Student: The target is dihydrofolate reductase from Ruminococcus: MNLIAAVDGAWHIGLGSRTAYYLPQDLHHFRRLTYGGVVVMGRKTFETLPHPLEGRVNLVLSRCMQPRPDIVLCRELSLLPGMLRSMENRPVWAIGGAEIYRLLLPYCTCAHMTYTERIYPADCTFPTPLPALGWMLESEEPVPDTNGEFQFRVYRNPAPKTLA

The starting nanobody, numbered sequentially along its chain, is: ELQLVESGGGLVQAGGSLTVSCAASGRALSLYNNGWSRQAPGKERELVAVITVDGILKYADTVKGRFTISRDNAKNTLYLQMNSLKPEDTAMYYCAAQTAGPRVRAYWGQGTQVTVSG

Predicted complex (target, then binder):
């Protein structure tokens, strides 16, 4: 599966329920990569959305959340492989928050990270900076119209586990 | 500036063994995460082995138990020992060195060809 996130120079991922900066290019990048796939998120991340993400299967991992007709509810991680197999080999994206990243990171082959060296106010941090886990940067390119302040990065996991 | 040069590629029969090397100059490899990636014609690049700055070894499932990454700091050289080679291992093999900090600087070699026949 894939991971997608936005991190700053200290690997912060948010303040409250959103990033500390406005970057519409990242919203388009996120949609372009995840559209037509399965997005896996926690309850708190889902509750920040005004509605489920259009054109994607919204899978929410939560023990206590009430069922809804507009999402796929997964009550525990052990059920996830079976649910994903039923979804016609759609690309799978872990989209947060921090707990979902922590749970799924070992099973991700690739991480798409929107990155800036600048450090912003935050109350939430990515579980562990990927280079410290031996993930290798595969590519990076500047985000348009940001004077090089932001980069779209792809990291590769050297030893992804199988989710089973 | 860190420069990387791979060598030791060649033709080998299926079931055979081969060691590829990556000689580094300009800076010590031990300051970086080091890795081997490979790319076969028409396929995406695959990260096959990593030795972290802290000495932790990681392998892709496709090579686990057959390939061994190692580093000789005195020679400033990274190795990939490849055993039980399969035709699927045929690829250009690239050495990489990357900073382990939040800001990543990445260096790649030009590659060395490994061809497994049979």
């Amino acid at each position: 599966m894939n991971l997608i996130a936005a991190v700053d120079g200290a690997w912060h991922i948010g303040l409250g329920s959103r990033t500390a900066y406005y970057l519409p290019q990242d919203l388009h990048h996120f949609r372009r990569l995840t559209y037509g796939g399965v997005v896996v998120m926690g309850r708190k991340t889902f509750e920040t959305l005004p509605h489920p993400l259009e054109g994607r299967v919204n899978l929410v991992l939560s023990r206590c959340m009430q069922p809804r007709p507009d999402i796929v509810l997964c009550r525990e991680l052990s059920l996830l492989p079976g649910m994903l197999r039923s979804m016609e080999n759609r690309p799978v994206w872990a989209i947060g928050g921090a707990e979902i990243y922590r749970l799924l990171l070992p099973y991700c082959t690739c991480a798409h990270m929107t990155y800036t060296e600048r450090i912003y106010p935050a109350d939430c941090t990515f579980p562990t900076p990927l280079p410290a886990l031996g993930w290798m940067l595969e590519s990076e390119e500047p985000v348009p119209d940001t004077n090089g302040e932001f980069q779209f990065r792809v990291y590769r996991n050297p030893a992804p586990k199988t989710l089973a | 500036e860190l420069q990387l040069v791979e060598s030791g590629g060649g033709l080998v029969q299926a079931g055979g063994s081969l060691t590829v090397s990556c000689a580094a100059s300009g800076r010590a490899l031990s300051l970086y995460n080091n890795g081997w990636s490979r790319q076969a014609p028409g396929k995406e690049r695959e990260l096959v082995a990593v030795i972290t700055v802290d000495g932790i070894l990681k392998y892709a499932d496709t090579v686990k138990g057959r390939f061994t990454i190692s580093r000789d700091n005195a020679k400033n050289t990274l190795y990939l020992q490849m055993n039980s080679l399969k035709p699927e291992d045929t690829a250009m093999y690239y050495c990489a060195a990357q900073t382990a900090g939040p800001r990543v600087r990445a260096y790649w070699g030009q590659g060395t060809q490994v061809t497994v026949s049979g």

Tutor: Every structure and every effect on binding here comes from computation, not experiment.

Student: Evaluate the effect of V50→S on the binder's affinity for the target.

Tutor: Predicted affinity decreases sharply. V50, in CDR2, rests against the target's M136 and P158, and with serine no reliable complex emerges. A small polar side chain probably cannot cover that hydrophobic patch.

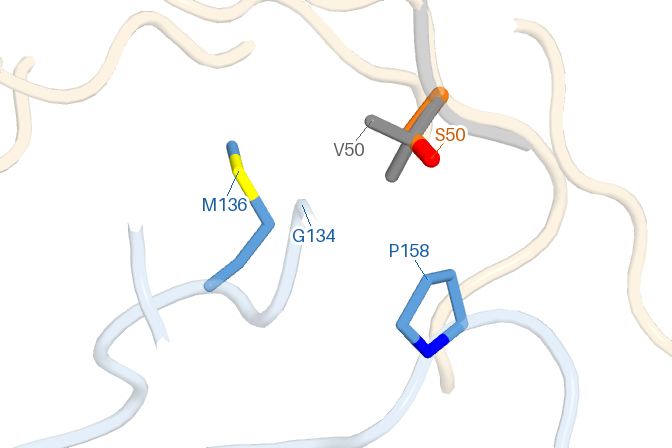
V50→S overlaid on the parent's pose, with the old side chain gray, the new one orange, and target G134, M136 and P158 blue. The close-ups each come from a single predicted structure, whose polar contacts are dashed; the description keeps to bonds found in a majority of the models.

Student: Describe the binding consequence of G35→Q with Y59→F.

Tutor: Decline, predicted to be steep, with no dependable pose. In the parent sequence, G35 in CDR1 grazes target M136, and Y59 in CDR2 grazes target P158 and A159. Glutamine may crowd the interface, but either substitution could be responsible.

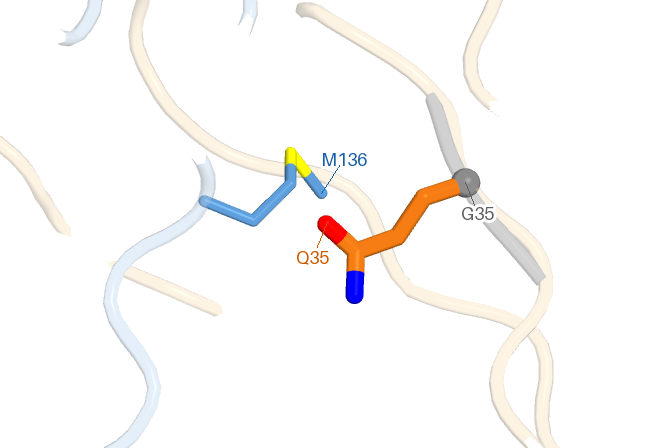
G35→Q overlaid on the parent's pose, beside target M136.

Student: I only have budget for variants that improve binding. Does T99→V with P102→I qualify?

Tutor: It doesn't; predicted binding goes far down, and the binder's placement becomes uncertain. In CDR3, T99 only brushes target P131, and P102 target G9, W11 and Y115. Such light contacts explain little, though proline may hold the loop's shape.

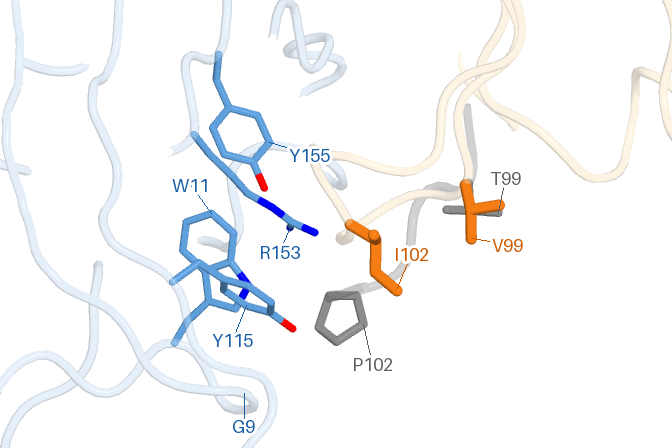
T99→V and P102→I overlaid on the parent's pose, near target G9, W11 and Y115.

Student: Would Y59→I with T99→F be a gain or a loss for binding?

Tutor: A large predicted loss, leaving no convincing complex. Both original residues sit at the fringe of the interface, so their contacts don't account for it.

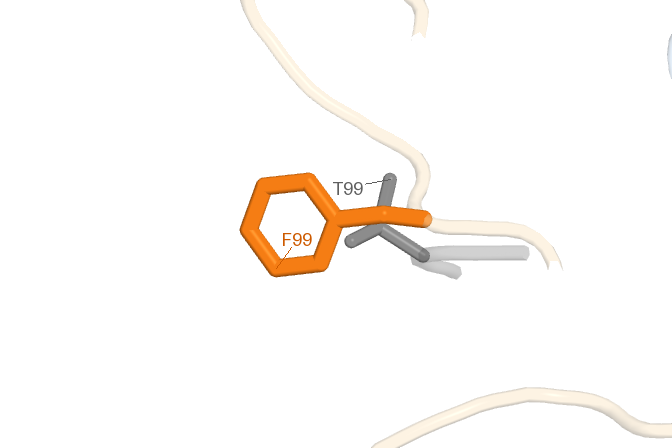
T99→F overlaid on the parent's pose, with no target residue close enough to draw.

Student: In what direction, if any, would G35→I with R103→L move binding?

Tutor: Steeply downward in the prediction, with no settled pose. R103, in CDR3, lightly touches target Y115 and E117. Leucine removes a positive charge near that glutamate, while isoleucine adds bulk beside target M136; either might hurt.

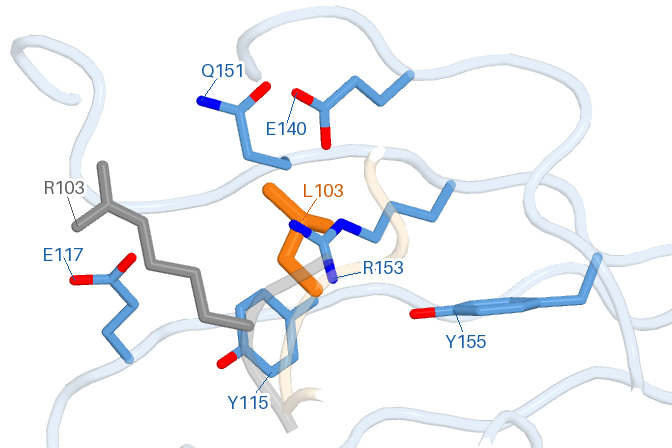
R103→L overlaid on the parent's pose, near target Y115 and E117.

Student: Characterise the effect of A100→G on binding.

Tutor: Very unfavourable: modelled binding suffers, and no reliable pose remains. A100 only skims target P131 and A132, so the cost may come from glycine making CDR3 too flexible.

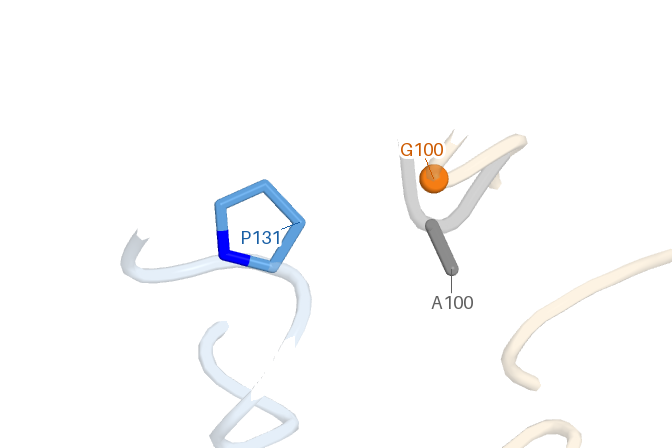
A100→G overlaid on the parent's pose, beside target P131.

Student: Evaluate the effect of Y59→M on affinity.

Tutor: Predicted affinity increases. Methionine grazes target P158 and A159 just as tyrosine does, so these contacts don't explain the gain. M59 joins the parent sequence.

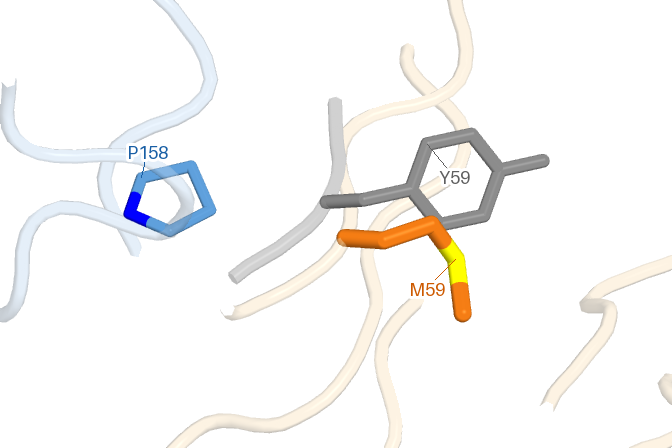
Y59→M beside target P158.

Student: What follows for binding from N33→W with A106→Y?

Tutor: Decline, and a large one, as modelled. In the parent, CDR1's N33 hydrogen-bonds to the backbone of target P131, and CDR3's A106 brushes target L137. The variant docks elsewhere: W33 meets target P67, R75 and the R63 backbone, while Y106 lies against target P67, R68, P69 and L73. The aromatic pair may not fit the original site.

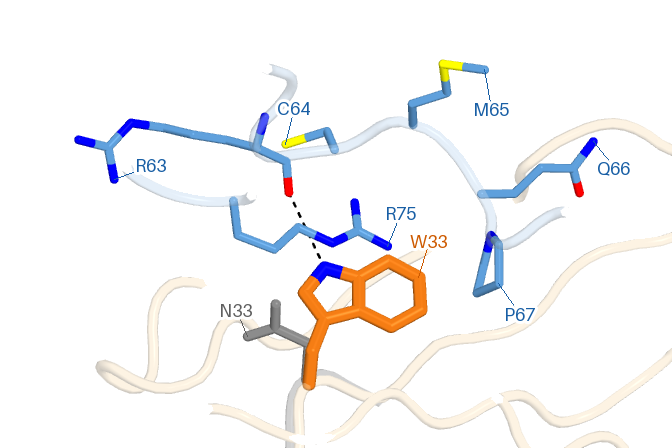
N33→W near target R63, P67 and R75, with the parent overlaid on the new pose.

Student: Does G35→W with Q98→V qualify for my budget?

Tutor: It doesn't; predicted binding drops heavily, without a credible pose. Q98, in CDR3, lies against target M136 and L137 and hydrogen-bonds to the L137 backbone. Valine's side chain cannot make that bond, and tryptophan may be too large for glycine's space. This step doesn't separate the two.

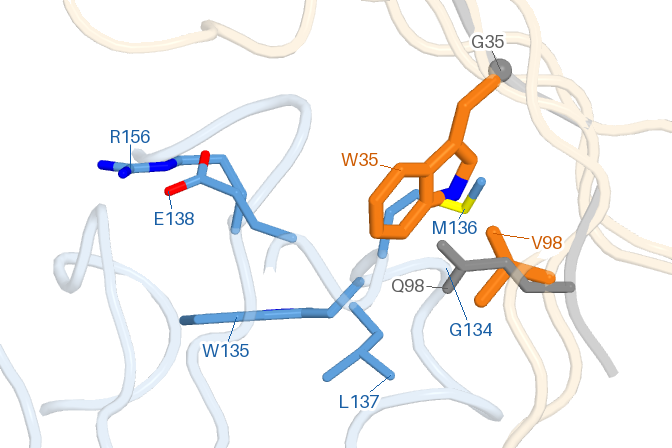
G35→W and Q98→V overlaid on the parent's pose, near target M136 and L137.

Student: Would V50→E with Q98→F be a gain or a loss?

Tutor: A large loss in predicted binding, with placement again uncertain. Glutamate brings a charge to the target's nonpolar M136 and P158, and phenylalanine cannot replace Q98's hydrogen bond. Both plausibly contribute.

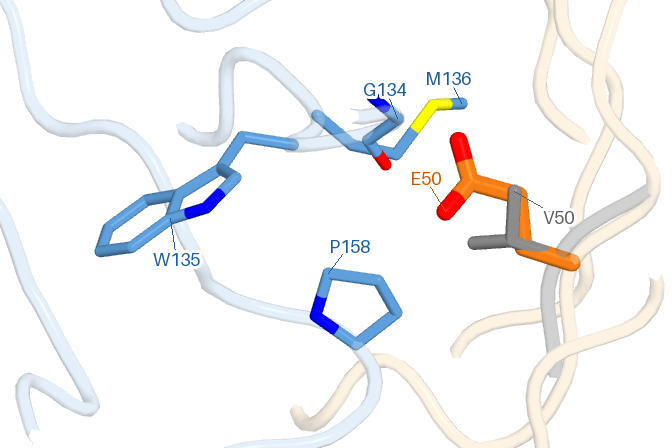
V50→E overlaid on the parent's pose, near target M136 and P158.

Student: In what direction would K58→L with R103→K move binding?

Tutor: Upward, by prediction. In CDR2, K58 touches target P158 and hydrogen-bonds to the L133 backbone; leucine gives up that bond but covers both P158 and A159. K103 keeps the salt bridge that R103 makes with target E117 in this parent. Better nonpolar packing may explain the gain, though neither substitution is isolated. Both enter the parent sequence.

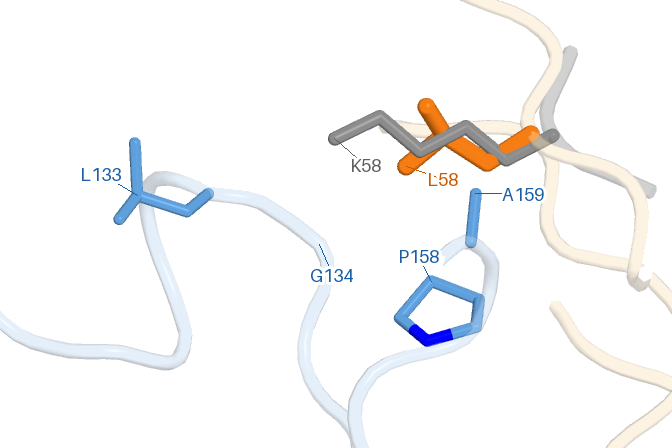
K58→L near target L133, P158 and A159.

Student: Characterise the effect of A100→V with V104→S.

Tutor: Unfavourable: computed binding suffers. Position 100 loses the parent's backbone hydrogen bond with target A132. V104, in CDR3, nestles against target P131, L137 and Y155, whereas serine hydrogen-bonds to R153 and Y155. The bond from the binder's P102 backbone to target W11 also goes. The new polar contacts apparently don't repay those losses.

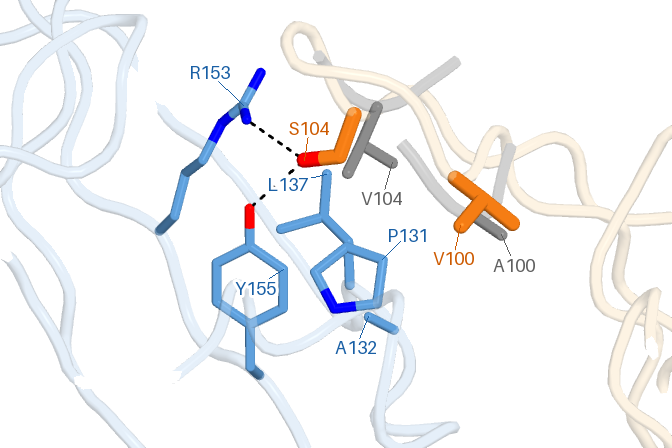
A100→V and V104→S among target P131, A132, L137, R153 and Y155.

Student: Evaluate the effect of M59→Y with A106→T on affinity.

Tutor: Predicted affinity decreases greatly. Position 59 keeps its faint contacts, threonine gains a hydrogen bond to the target's L137 backbone, and binder E44 gains a salt bridge with target R156. However, binder P102 loses its bond to target W11, which may matter more.

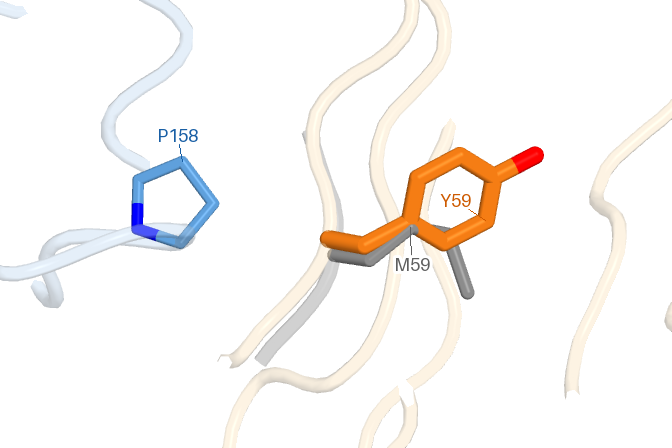
M59→Y beside target P158.

Student: Give me a verdict on binding after N33→I with K103→Q.

Tutor: Decline, predicted to be severe, with no trustworthy complex. Isoleucine cannot make N33's hydrogen bond to target P131, and neutral glutamine cannot form K103's salt bridge with target E117. Either loss could matter.

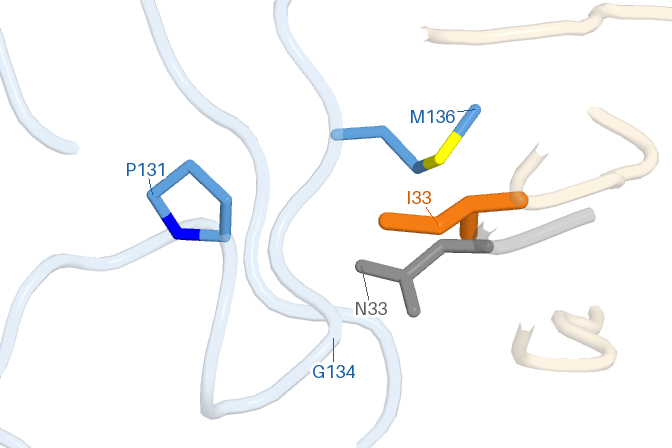
N33→I near target P131, G134 and M136.

Student: Does N33→W alone earn a place in my budget?

Tutor: It doesn't; expected binding goes far down, and no clear pose emerges. This step isolates position 33, suggesting that the target's P131 backbone is better served by a compact polar partner than by a bulky ring.

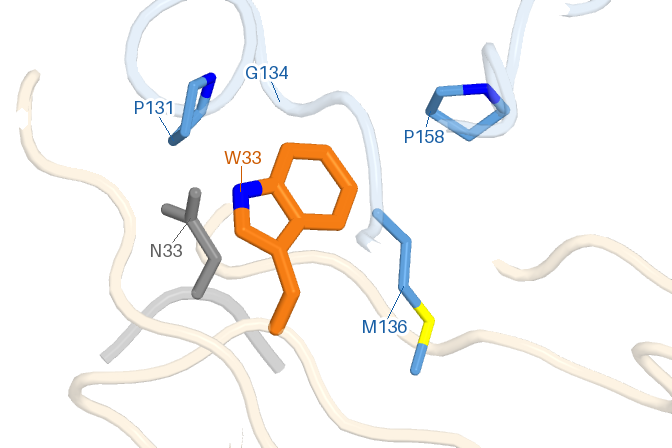
N33→W near target P131, G134, M136 and P158.

Student: Would M59→Y with Q98→N be a gain or a loss?

Tutor: A predicted gain. Y59 remains peripheral, while the shorter amide at 98 keeps its contact with target M136 and its bond to the L137 backbone, but stops packing against L137. Binder A106 now meets that leucine, W108 meets target E138, and V104's backbone bonds to target R153, although A100 loses its bond with target A132. Asparagine may let CDR3 settle closer, but it isn't tested alone. Both substitutions pass into the parent sequence.

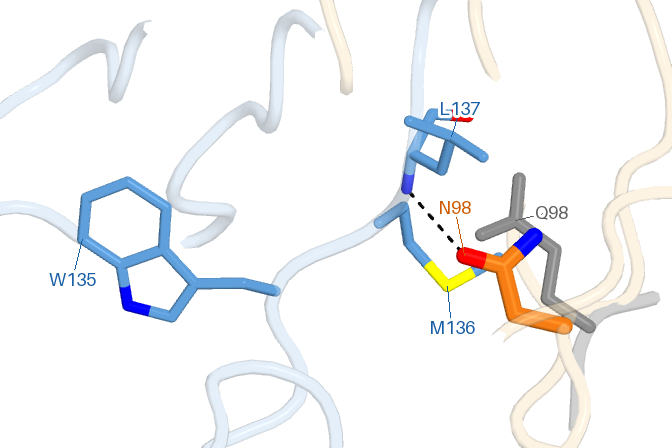
Q98→N beside target W135, M136 and L137.

Student: In what direction would K103→R with A106→V move binding?

Tutor: Far downward, as modelled. K103 only grazes target Y115 and E117 in this parent, and arginine restores the E117 salt bridge. Valine, like alanine, rests on target L137. Yet binder P102 again loses its bond to target W11, perhaps because the larger side chains shift the loop.

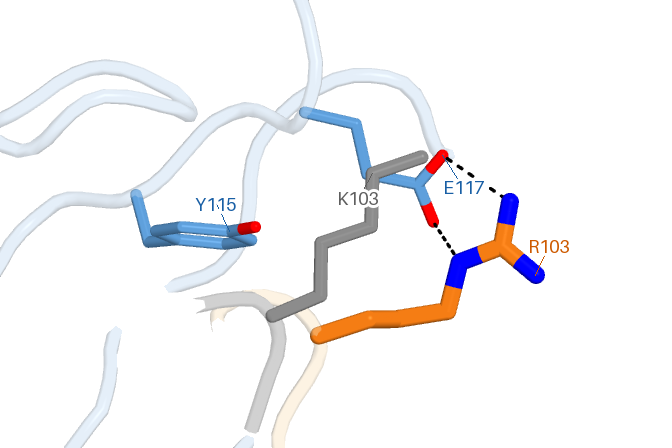
K103→R near target Y115 and E117.

Student: Which design is best overall?

Tutor: The one carrying K58→L, Q98→N and R103→K, with tyrosine back at 59. It is predicted to bind far better than the start, in a confidently modelled complex: ELQLVESGGGLVQAGGSLTVSCAASGRALSLYNNGWSRQAPGKERELVAVITVDGILLYADTVKGRFTISRDNAKNTLYLQMNSLKPEDTAMYYCAANTAGPKVRAYWGQGTQVTVSG

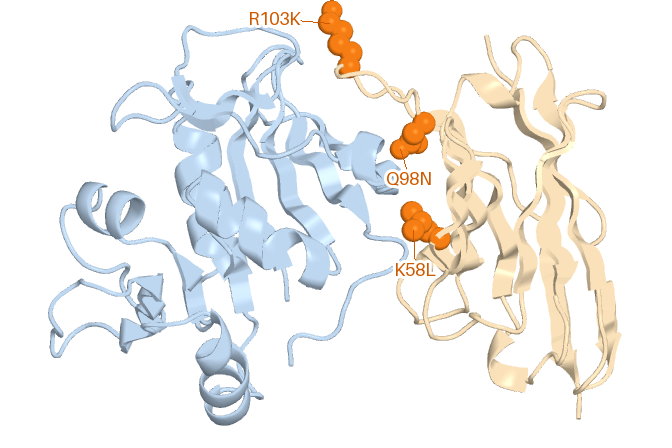
The final complex, with the target pale blue, the binder pale orange, and K58→L, Q98→N and R103→K as orange spheres.

Student: What does this target want from a binder?

Tutor: The predictions favour nonpolar cover for the target's M136, P158 and A159, supplied by binder L47, V50 and L58, and for its P131 and L137, supplied by binder V104 and A106. They favour compact amides at binder positions 33 and 98, which bond to the target's backbone at P131 and L137. Around that core, framework R45 and W108 lean on target E138, and the backbones of binder A60 and P102 bond to target P158 and W11, respectively. Lysine is compatible with position 103, though the best design has no salt bridge there.

They disfavour serine at 50, tryptophan at 33 and glycine at 100. Enlarging G35 or A106, or removing the charge at 103, also accompanies losses, though only in paired substitutions. Extra polar contacts are no guarantee: the variants that gain them while losing P102's bond to target W11 are all predicted to bind worse.